Engineer: The binder, an antibody Fv, covers a patch of strands and loops on a bacterial DUF3224 domain-containing protein.

The target sequence is: MEASKGTWGGEHIGLEVTEAGGRVEYDCAHGTIDQTIRTDAGGGFRLRGTHVRERGGPVRKGEPEERHPAVYEGRIEGDTMTLTVRESDTGQPVGTFALTFGRQPRVMKCR

The starting design is: VH: DVQLQESGPSLVKPSQTLSLTCSVTGDSIPNPDWSWIRKFPGNRLEYMGYVNFSGSAYYNPSLKSRISITRDTSKNQYYLDLNSVTTEDTATYYCANGFLPYWGQGTLVTVSA VL: DIVLTQSPATLSVTPGNSVSLSCRASQSVGKYLHWYQQKSHESPRLLIKAASTRVSGIPSRFSGSGSGTDFTLSINSVETEDFGMYFCQQDLGINFTFGGGTKLEIK

Predicted complex (target, then binder):
């Protein structure tokens, strides 16, 4: 089963689901899901992508974008999604989020 | 340093539930995943499943009707329950942790009458 | 399931010589293929993650290469402590799988 294409929104997170995966926005980060969001029979999924930590304020000269490979784990039940995100190279958790299909994201970017 | 230790019975009768505990000590890894893997006679490894840092569990489909992986974070303990065992479940059972996977020493569980 | 086929099943080598171990996936796993070592009476140890990234503390004589369906673990100048079992493992999706292993033994 594929996740509904379009906007999924929650507190501090927005996910735009497309045919090829998804684009994720957070207050101080963004990311991609680089595989089609297909679930197993229980609604679960585990997918690969990226996570990019954003800095507030001006980008300093010579500082690289802080990009990490990421794992996106979740479960879809009807119009709701629980999404857990982690950087797969560092092991650092990004967070656990609740999203609803069709809900406008509540994201306040750090600049 | 993270150290993992499996504990539980070494002998279980067919049709019973195999229950194992993974105890974790040492340096903490923030919000780790907790996995169970088993090694059959003949060196075949099978990934059984894991519980992630938010408490959600994901299982090998071949075991889904029989397996439960749970945690008690206040005790730094993680649990495997495997129902309705047969002699085919005889294996060395390992717990493992996180993105820098550390494995426990393993515990041999024999299923026989 | 994604089946991982390791070859050879057993590899006999004189210490000091170099070897290559093969892992082939039944469908593409991208770079999400990992290599473990299990010495006698020890737990498995992660050597190489994501096809080619050596884990901190692993000797430089170990290296990994490949992507998609064909992967190789190379050991340059095998040492006596290297004998044991070697497994590949993929974690592309939810259902992780292991290869059948290659036993590295003294010739």
């Amino acid at each position: 089963m594929e996740a509904s294409k379009g906007t999924w929104g929650g507190e501090h997170i927005g996910l735009e689901v497309t045919e090829a995966g998804g684009r994720v926005e957070y207050d101080c980060a963004h990311g991609t899901i680089d595989q089609t969001i297909r679930t197993d029979a229980g609604g679960g999924f585990r997918l690969r992508g990226t996570h990019v930590r954003e800095r507030g304020g001006p980008v300093r000269k010579g500082e690289p974008e802080e990009r990490h490979p990421a794992v996106y784990e979740g479960r879809i039940e009807g119009d709701t999604m629980t999404l857990t995100v982690r950087e797969s190279d560092t092991g650092q958790p990004v967070g656990t989020f609740a999203l609803t299909f069709g809900r406008q994201p509540r994201v306040m970017k750090c600049r | 340093d993270v150290q993992l230790q499996e504990s539980g019975p070494s002998l279980v009768k067919p049709s019973q539930t195999l229950s194992l505990t993974c105890s974790v000590t040492g340096d903490s890894i923030p919000n780790p995943d907790w996995s169970w893997i088993r090694k059959f006679p003949g060196n075949r490894l099978e990934y059984m499943g894991y519980v992630n840092f938010s408490g959600s569990a994901y299982y090998n489909p071949s075991l889904k009707s029989r397996i439960s992986i749970t945690r008690d974070t206040s005790k730094n303990q993680y649990y495997l329950d495997l129902n309705s065992v047969t002699t085919e479940d005889t294996a060395t059972y390992y717990c493992a942790n996180g993105f820098l996977p550390y494995w426990g020493q393993g515990t041999l569980v024999t299923v026989s009458a | 399931d994604i089946v991982l086929t390791q070859s050879p099943a057993t590899l006999s080598v004189t210490p000091g010589n170099s070897v290559s171990l093969s892992c082939r996936a039944s469908q593409s796993v991208g770079k999400y293929l990992h290599w473990y070592q299990q010495k006698s009476h020890e737990s498995p140890r992660l050597l190489i993650k994501a096809a080619s990234t050596r884990v901190s503390g692993i000797p430089s004589r170990f290296s990994g290469s490949g992507s998609g369906t064909d992967f190789t673990l190379s050991i340059n100048s095998v040492e006596t402590e290297d004998f044991g079992m070697y497994f590949c493992q993929q974690d592309l999706g939810i259902n992780f799988t292991f290869g059948g292993g290659t036993k590295l033994e003294i010739k």

Analyst: Every structure and effect on binding here is computed, not measured. HC and LC mark the binder's heavy and light chains, each numbered sequentially, and residues without a chain label belong to the target.

Engineer: What does S to L at HC position 56 do?

Analyst: It is predicted to improve binding and is kept. Serine at this CDR-H2 site has no stable contact, whereas leucine rests against G74. HC S54 also gains packing on T84, and HC Y58 a hydrogen bond to the F45 backbone. The larger hydrophobic side chain probably fills unused space.

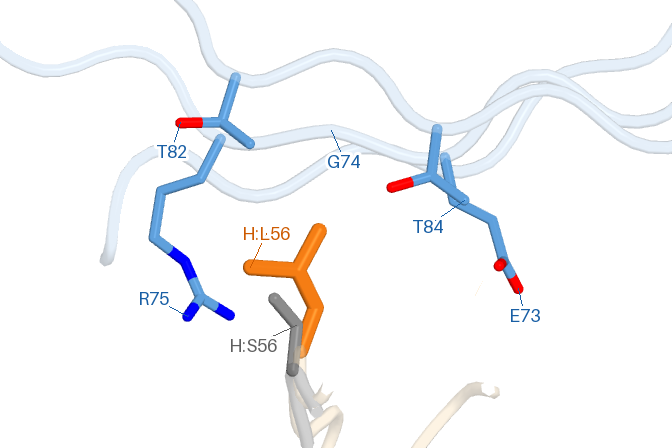
S to L at HC position 56 near G74, T82 and T84, with the old side chain gray, the new one orange and target residues blue. Only one of the repeated predictions is pictured each time, with dashes for its possible hydrogen bonds; only those that persist from model to model count as bonds in the text.

Engineer: And L to W at LC position 92, with F to L at LC position 96?

Analyst: The pair comes out far behind in the prediction and is dropped. In CDR-L3, LC L92 only grazes Q35, R46 and R48, while LC F96 lies against R46. The variant has no reliable pose. Added bulk or the lost ring could be responsible, but the trial cannot separate them.

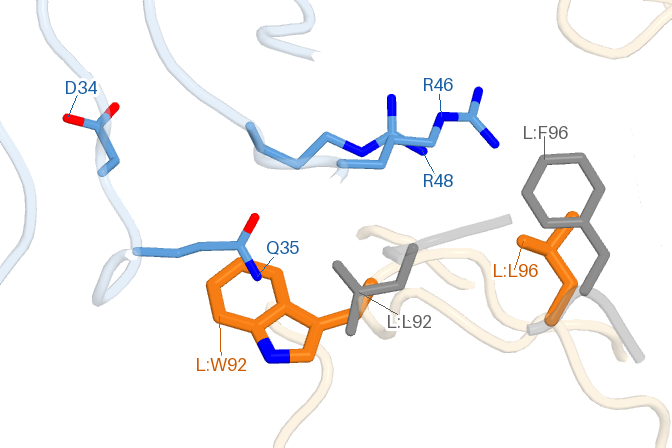
L to W at LC position 92 and F to L at LC position 96, near Q35, R46 and R48.

Engineer: What about Y to Q at LC position 32?

Analyst: That is a poorer predicted binder, so tyrosine stays in CDR-L1. Glutamine preserves the packing against R48 and adds a hydrogen bond, but HC S54, L56 and Y58 lose their recently gained contacts. The ring may help position the whole Fv.

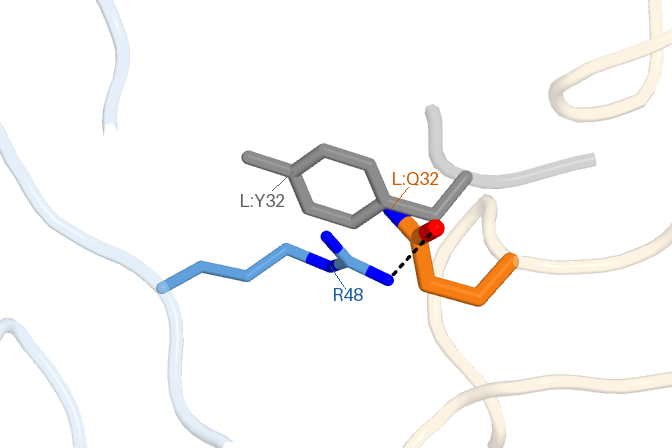
Y to Q at LC position 32, beside R48.

Engineer: How do F to W at HC position 53 and D to E at LC position 91 fare together?

Analyst: They are predicted to be beneficial, and both carry forward. Tryptophan covers T84, R86 and P93, as phenylalanine does, and also reaches G95. Glutamate retains the backbone hydrogen bonds to R46 and R48 and the R46 salt bridge, adding packing against R46, though this model lacks the R48 salt bridge. Neither change can be credited alone.

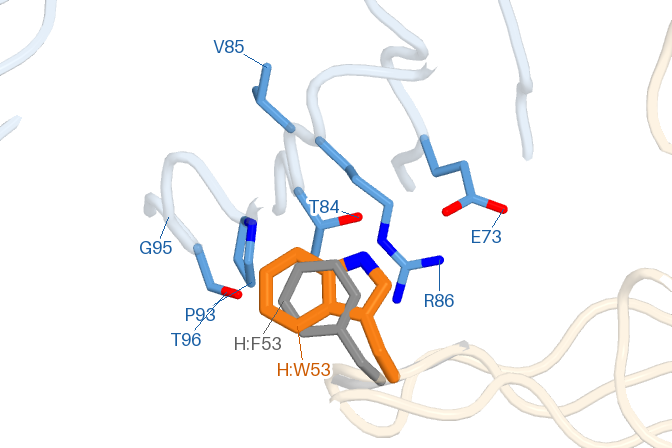
F to W at HC position 53, among T84, R86, P93 and G95.

Engineer: What happens with D to A at HC position 33?

Analyst: It is predicted to impair binding severely and is discarded. This CDR-H1 aspartate forms a salt bridge with R86, and the alanine variant cannot be placed with confidence. The charge pair is probably an anchor.

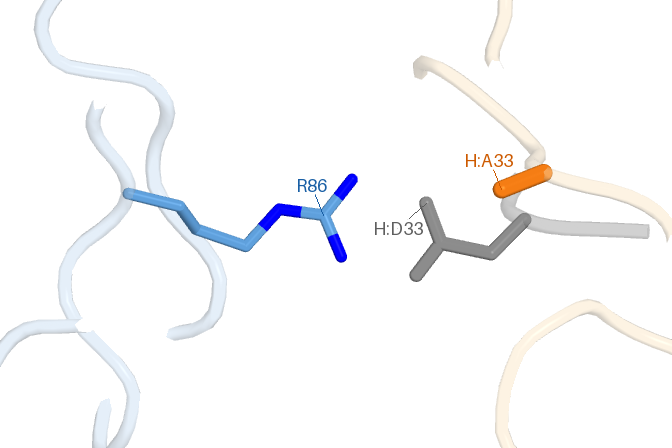
D to A at HC position 33 beside R86, with the variant overlaid on the earlier pose.

Engineer: And I to V at LC position 94?

Analyst: Valine comes out ahead in the prediction and joins the best design so far. Isoleucine touches D40 and R46, while valine sits against F45 and R46. The shorter branch may fit this strand more neatly, although HC Y50 and Y58 lose packing against E73.

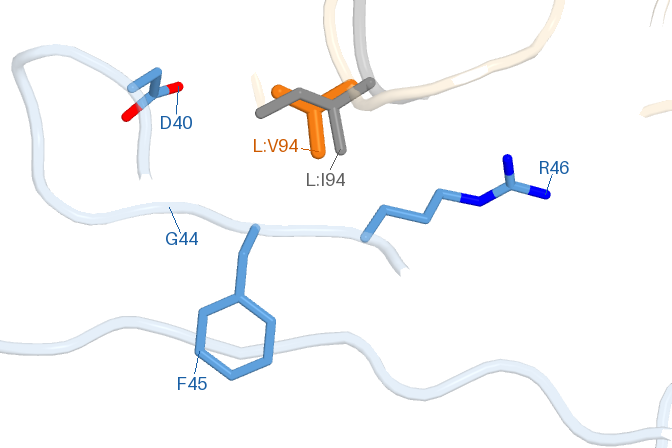
I to V at LC position 94, near D40, F45 and R46.

Engineer: What does P to L at HC position 32 do?

Analyst: It gives a much poorer predicted binder, so proline remains. Proline only brushes R86, so contacts hardly explain why the variant lacks a dependable pose. Its rigid ring may shape CDR-H1 next to HC D33.

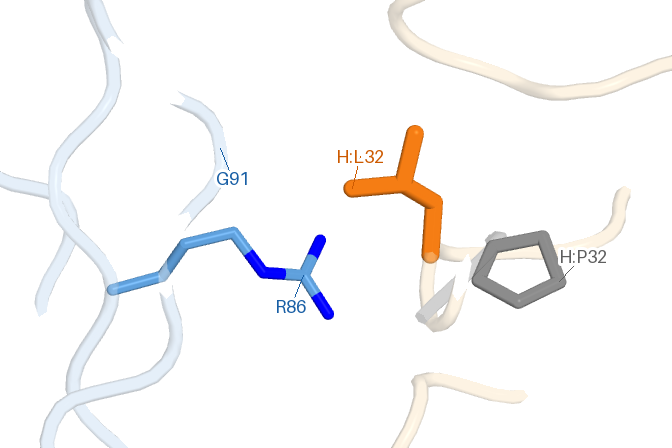
P to L at HC position 32, near R86 and G91.

Engineer: How about L to K at LC position 92?

Analyst: Lysine is predicted to be strongly deleterious and is not kept. In the best design so far, the leucine backbone hydrogen-bonds to R48. Lysine loses that bond and merely skims R46 and R48, plausibly because the arginines repel its positive charge.

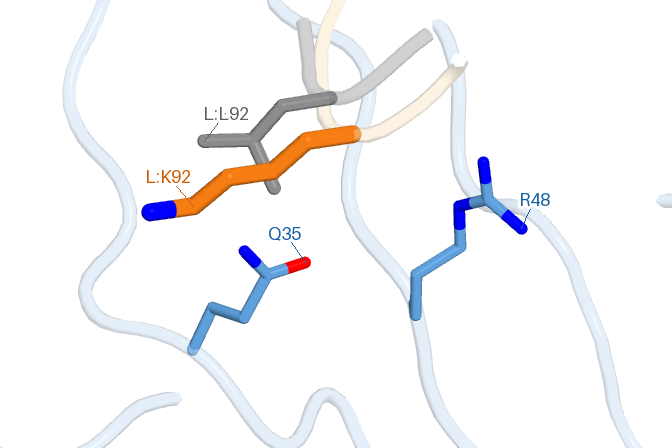
L to K at LC position 92, near Q35 and R48.

Engineer: And Y to D at HC position 50?

Analyst: It falls far behind in the prediction and is set aside. The tyrosine hydrogen-bonds to E73, while the variant has no trustworthy placement. Aspartate is probably too short for that bond and brings negative charge toward an acidic residue.

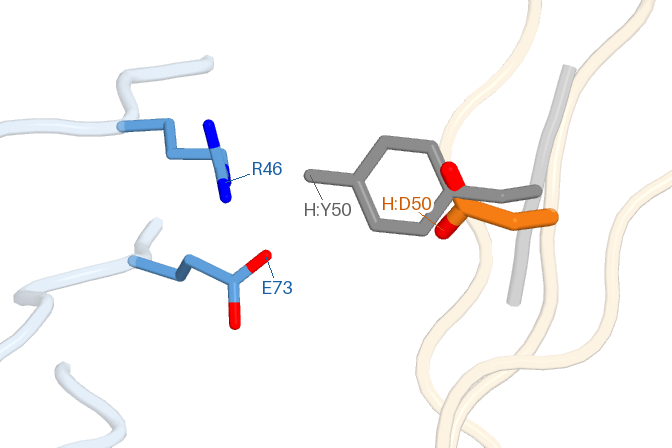
Y to D at HC position 50 near R46 and E73, overlaid on the earlier pose.

Engineer: What about F to Y at HC position 99, with E to Y at LC position 91?

Analyst: Together they are predicted to impair binding greatly, and neither is retained. HC F99, in CDR-H3, leans on R46, and LC E91 here forms salt bridges with R46 and R48. The variant's pose is uncertain. Losing the acid is a plausible cause, but the added hydroxyl on HC residue 99 could also matter.

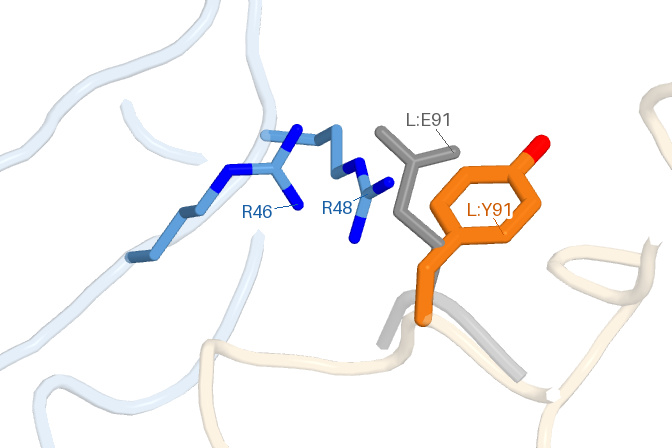
E to Y at LC position 91 near R46 and R48, overlaid on the earlier pose.

Engineer: How does L to V at HC position 56 fare?

Analyst: It is a far poorer predicted binder, so leucine stays. Leucine by now nestles against T82 and T84, whereas valine scarcely reaches R75 and T84. Since serine also trails leucine, reach seems to matter, and hydrophobicity alone appears insufficient.

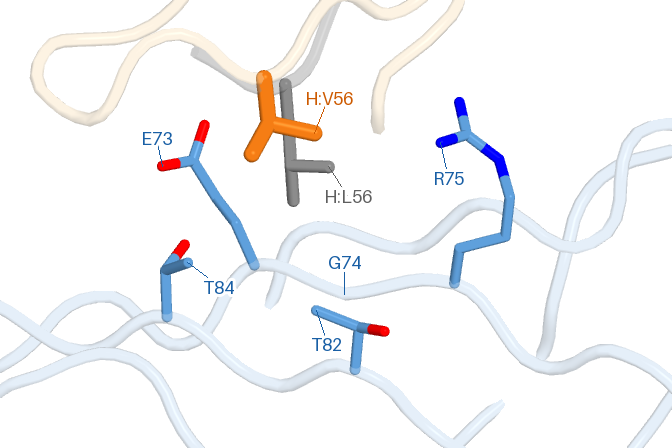
L to V at HC position 56, near R75, T82 and T84.

Engineer: And W to E at HC position 53?

Analyst: The change is predicted to be highly deleterious and is dropped. Tryptophan spans T84, R86, P93 and G95, and no convincing pose emerges with glutamate. Although an acid could in principle pair with R86, this patch seems to need a broad aromatic face.

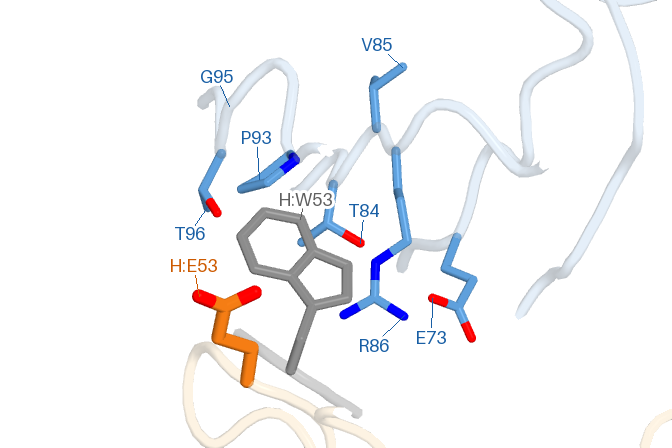
W to E at HC position 53 among T84, R86, P93 and G95, overlaid on the earlier pose.

Engineer: What does S to A at HC position 54 do?

Analyst: Alanine is predicted to improve binding and is adopted. It keeps serine's packing against T84 but gives up a hydrogen bond to T96, so the contacts do not explain the gain. Perhaps that bond fails to repay the cost of stripping water from the hydroxyl.

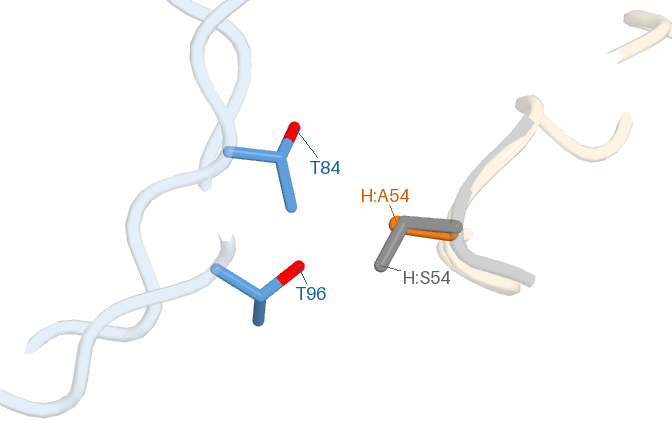
S to A at HC position 54, beside T84 and T96.

Engineer: How about G to Q at LC position 93?

Analyst: It comes out far behind in the prediction, leaving glycine in place. The glycine backbone hydrogen-bonds to R46, while glutamine makes no lasting contact. LC E91 also loses packing against R46, and LC L92 its bond to R48, suggesting that the added side chain distorts CDR-L3.

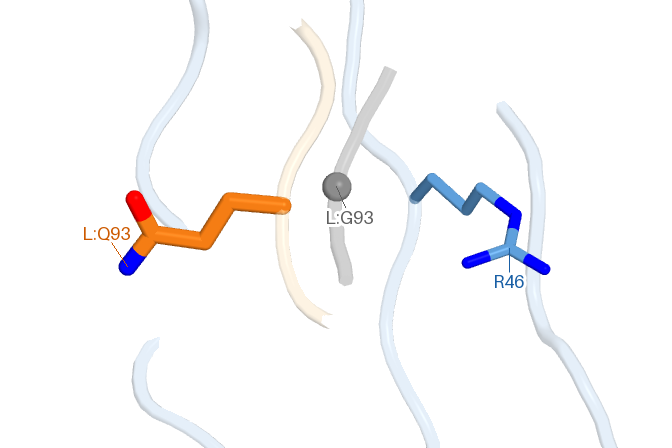
G to Q at LC position 93, beside R46.

Engineer: And N to G at HC position 52?

Analyst: It is predicted to impair binding sharply and is not adopted. Asparagine hydrogen-bonds to both E73 and T84, and the glycine variant cannot be reliably positioned. Glycine cannot supply that amide bridge and may also loosen CDR-H2.

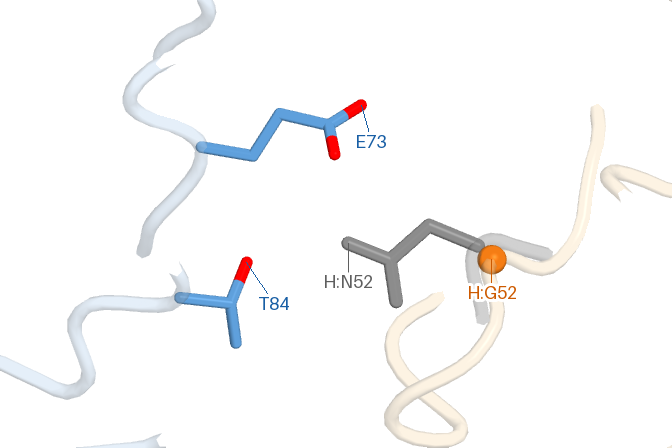
N to G at HC position 52 near E73 and T84, overlaid on the earlier pose.

Engineer: Which design is best overall?

Analyst: The one combining HC W53, A54 and L56 with LC E91 and V94. It is a far better predicted binder than the start, with a confidently modelled interface.

Its sequence is: VH: DVQLQESGPSLVKPSQTLSLTCSVTGDSIPNPDWSWIRKFPGNRLEYMGYVNWAGLAYYNPSLKSRISITRDTSKNQYYLDLNSVTTEDTATYYCANGFLPYWGQGTLVTVSA VL: DIVLTQSPATLSVTPGNSVSLSCRASQSVGKYLHWYQQKSHESPRLLIKAASTRVSGIPSRFSGSGSGTDFTLSINSVETEDFGMYFCQQELGVNFTFGGGTKLEIK

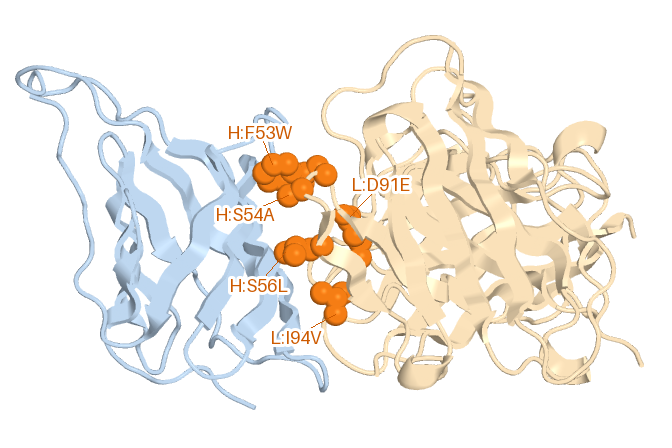
The final complex, with the target pale blue, the binder pale orange and side chains that differ from the start as orange spheres.

Engineer: What does this target want from a binder?

Analyst: On the heavy chain, the predictions favor an acid at HC 33 facing R86, with proline before it, and hydrogen bonds to E73 from HC Y50 and N52. Around T84, they favor a broad aromatic at HC 53, a small nonpolar residue at HC 54 and leucine's reach at HC 56.

Around R46 and R48, they favor an acid at LC 91, tyrosine at LC 32, compact valine at LC 94 and backbone hydrogen bonds from LC L92 and G93. HC F99 and LC F96 also lie against R46, though neither is changed alone.

They argue against positive charge beside those arginines, replacing LC G93 with a long side chain, swapping the rings at HC 50 or 53 for acids, and trimming the side chains at HC 33, 52 or 56.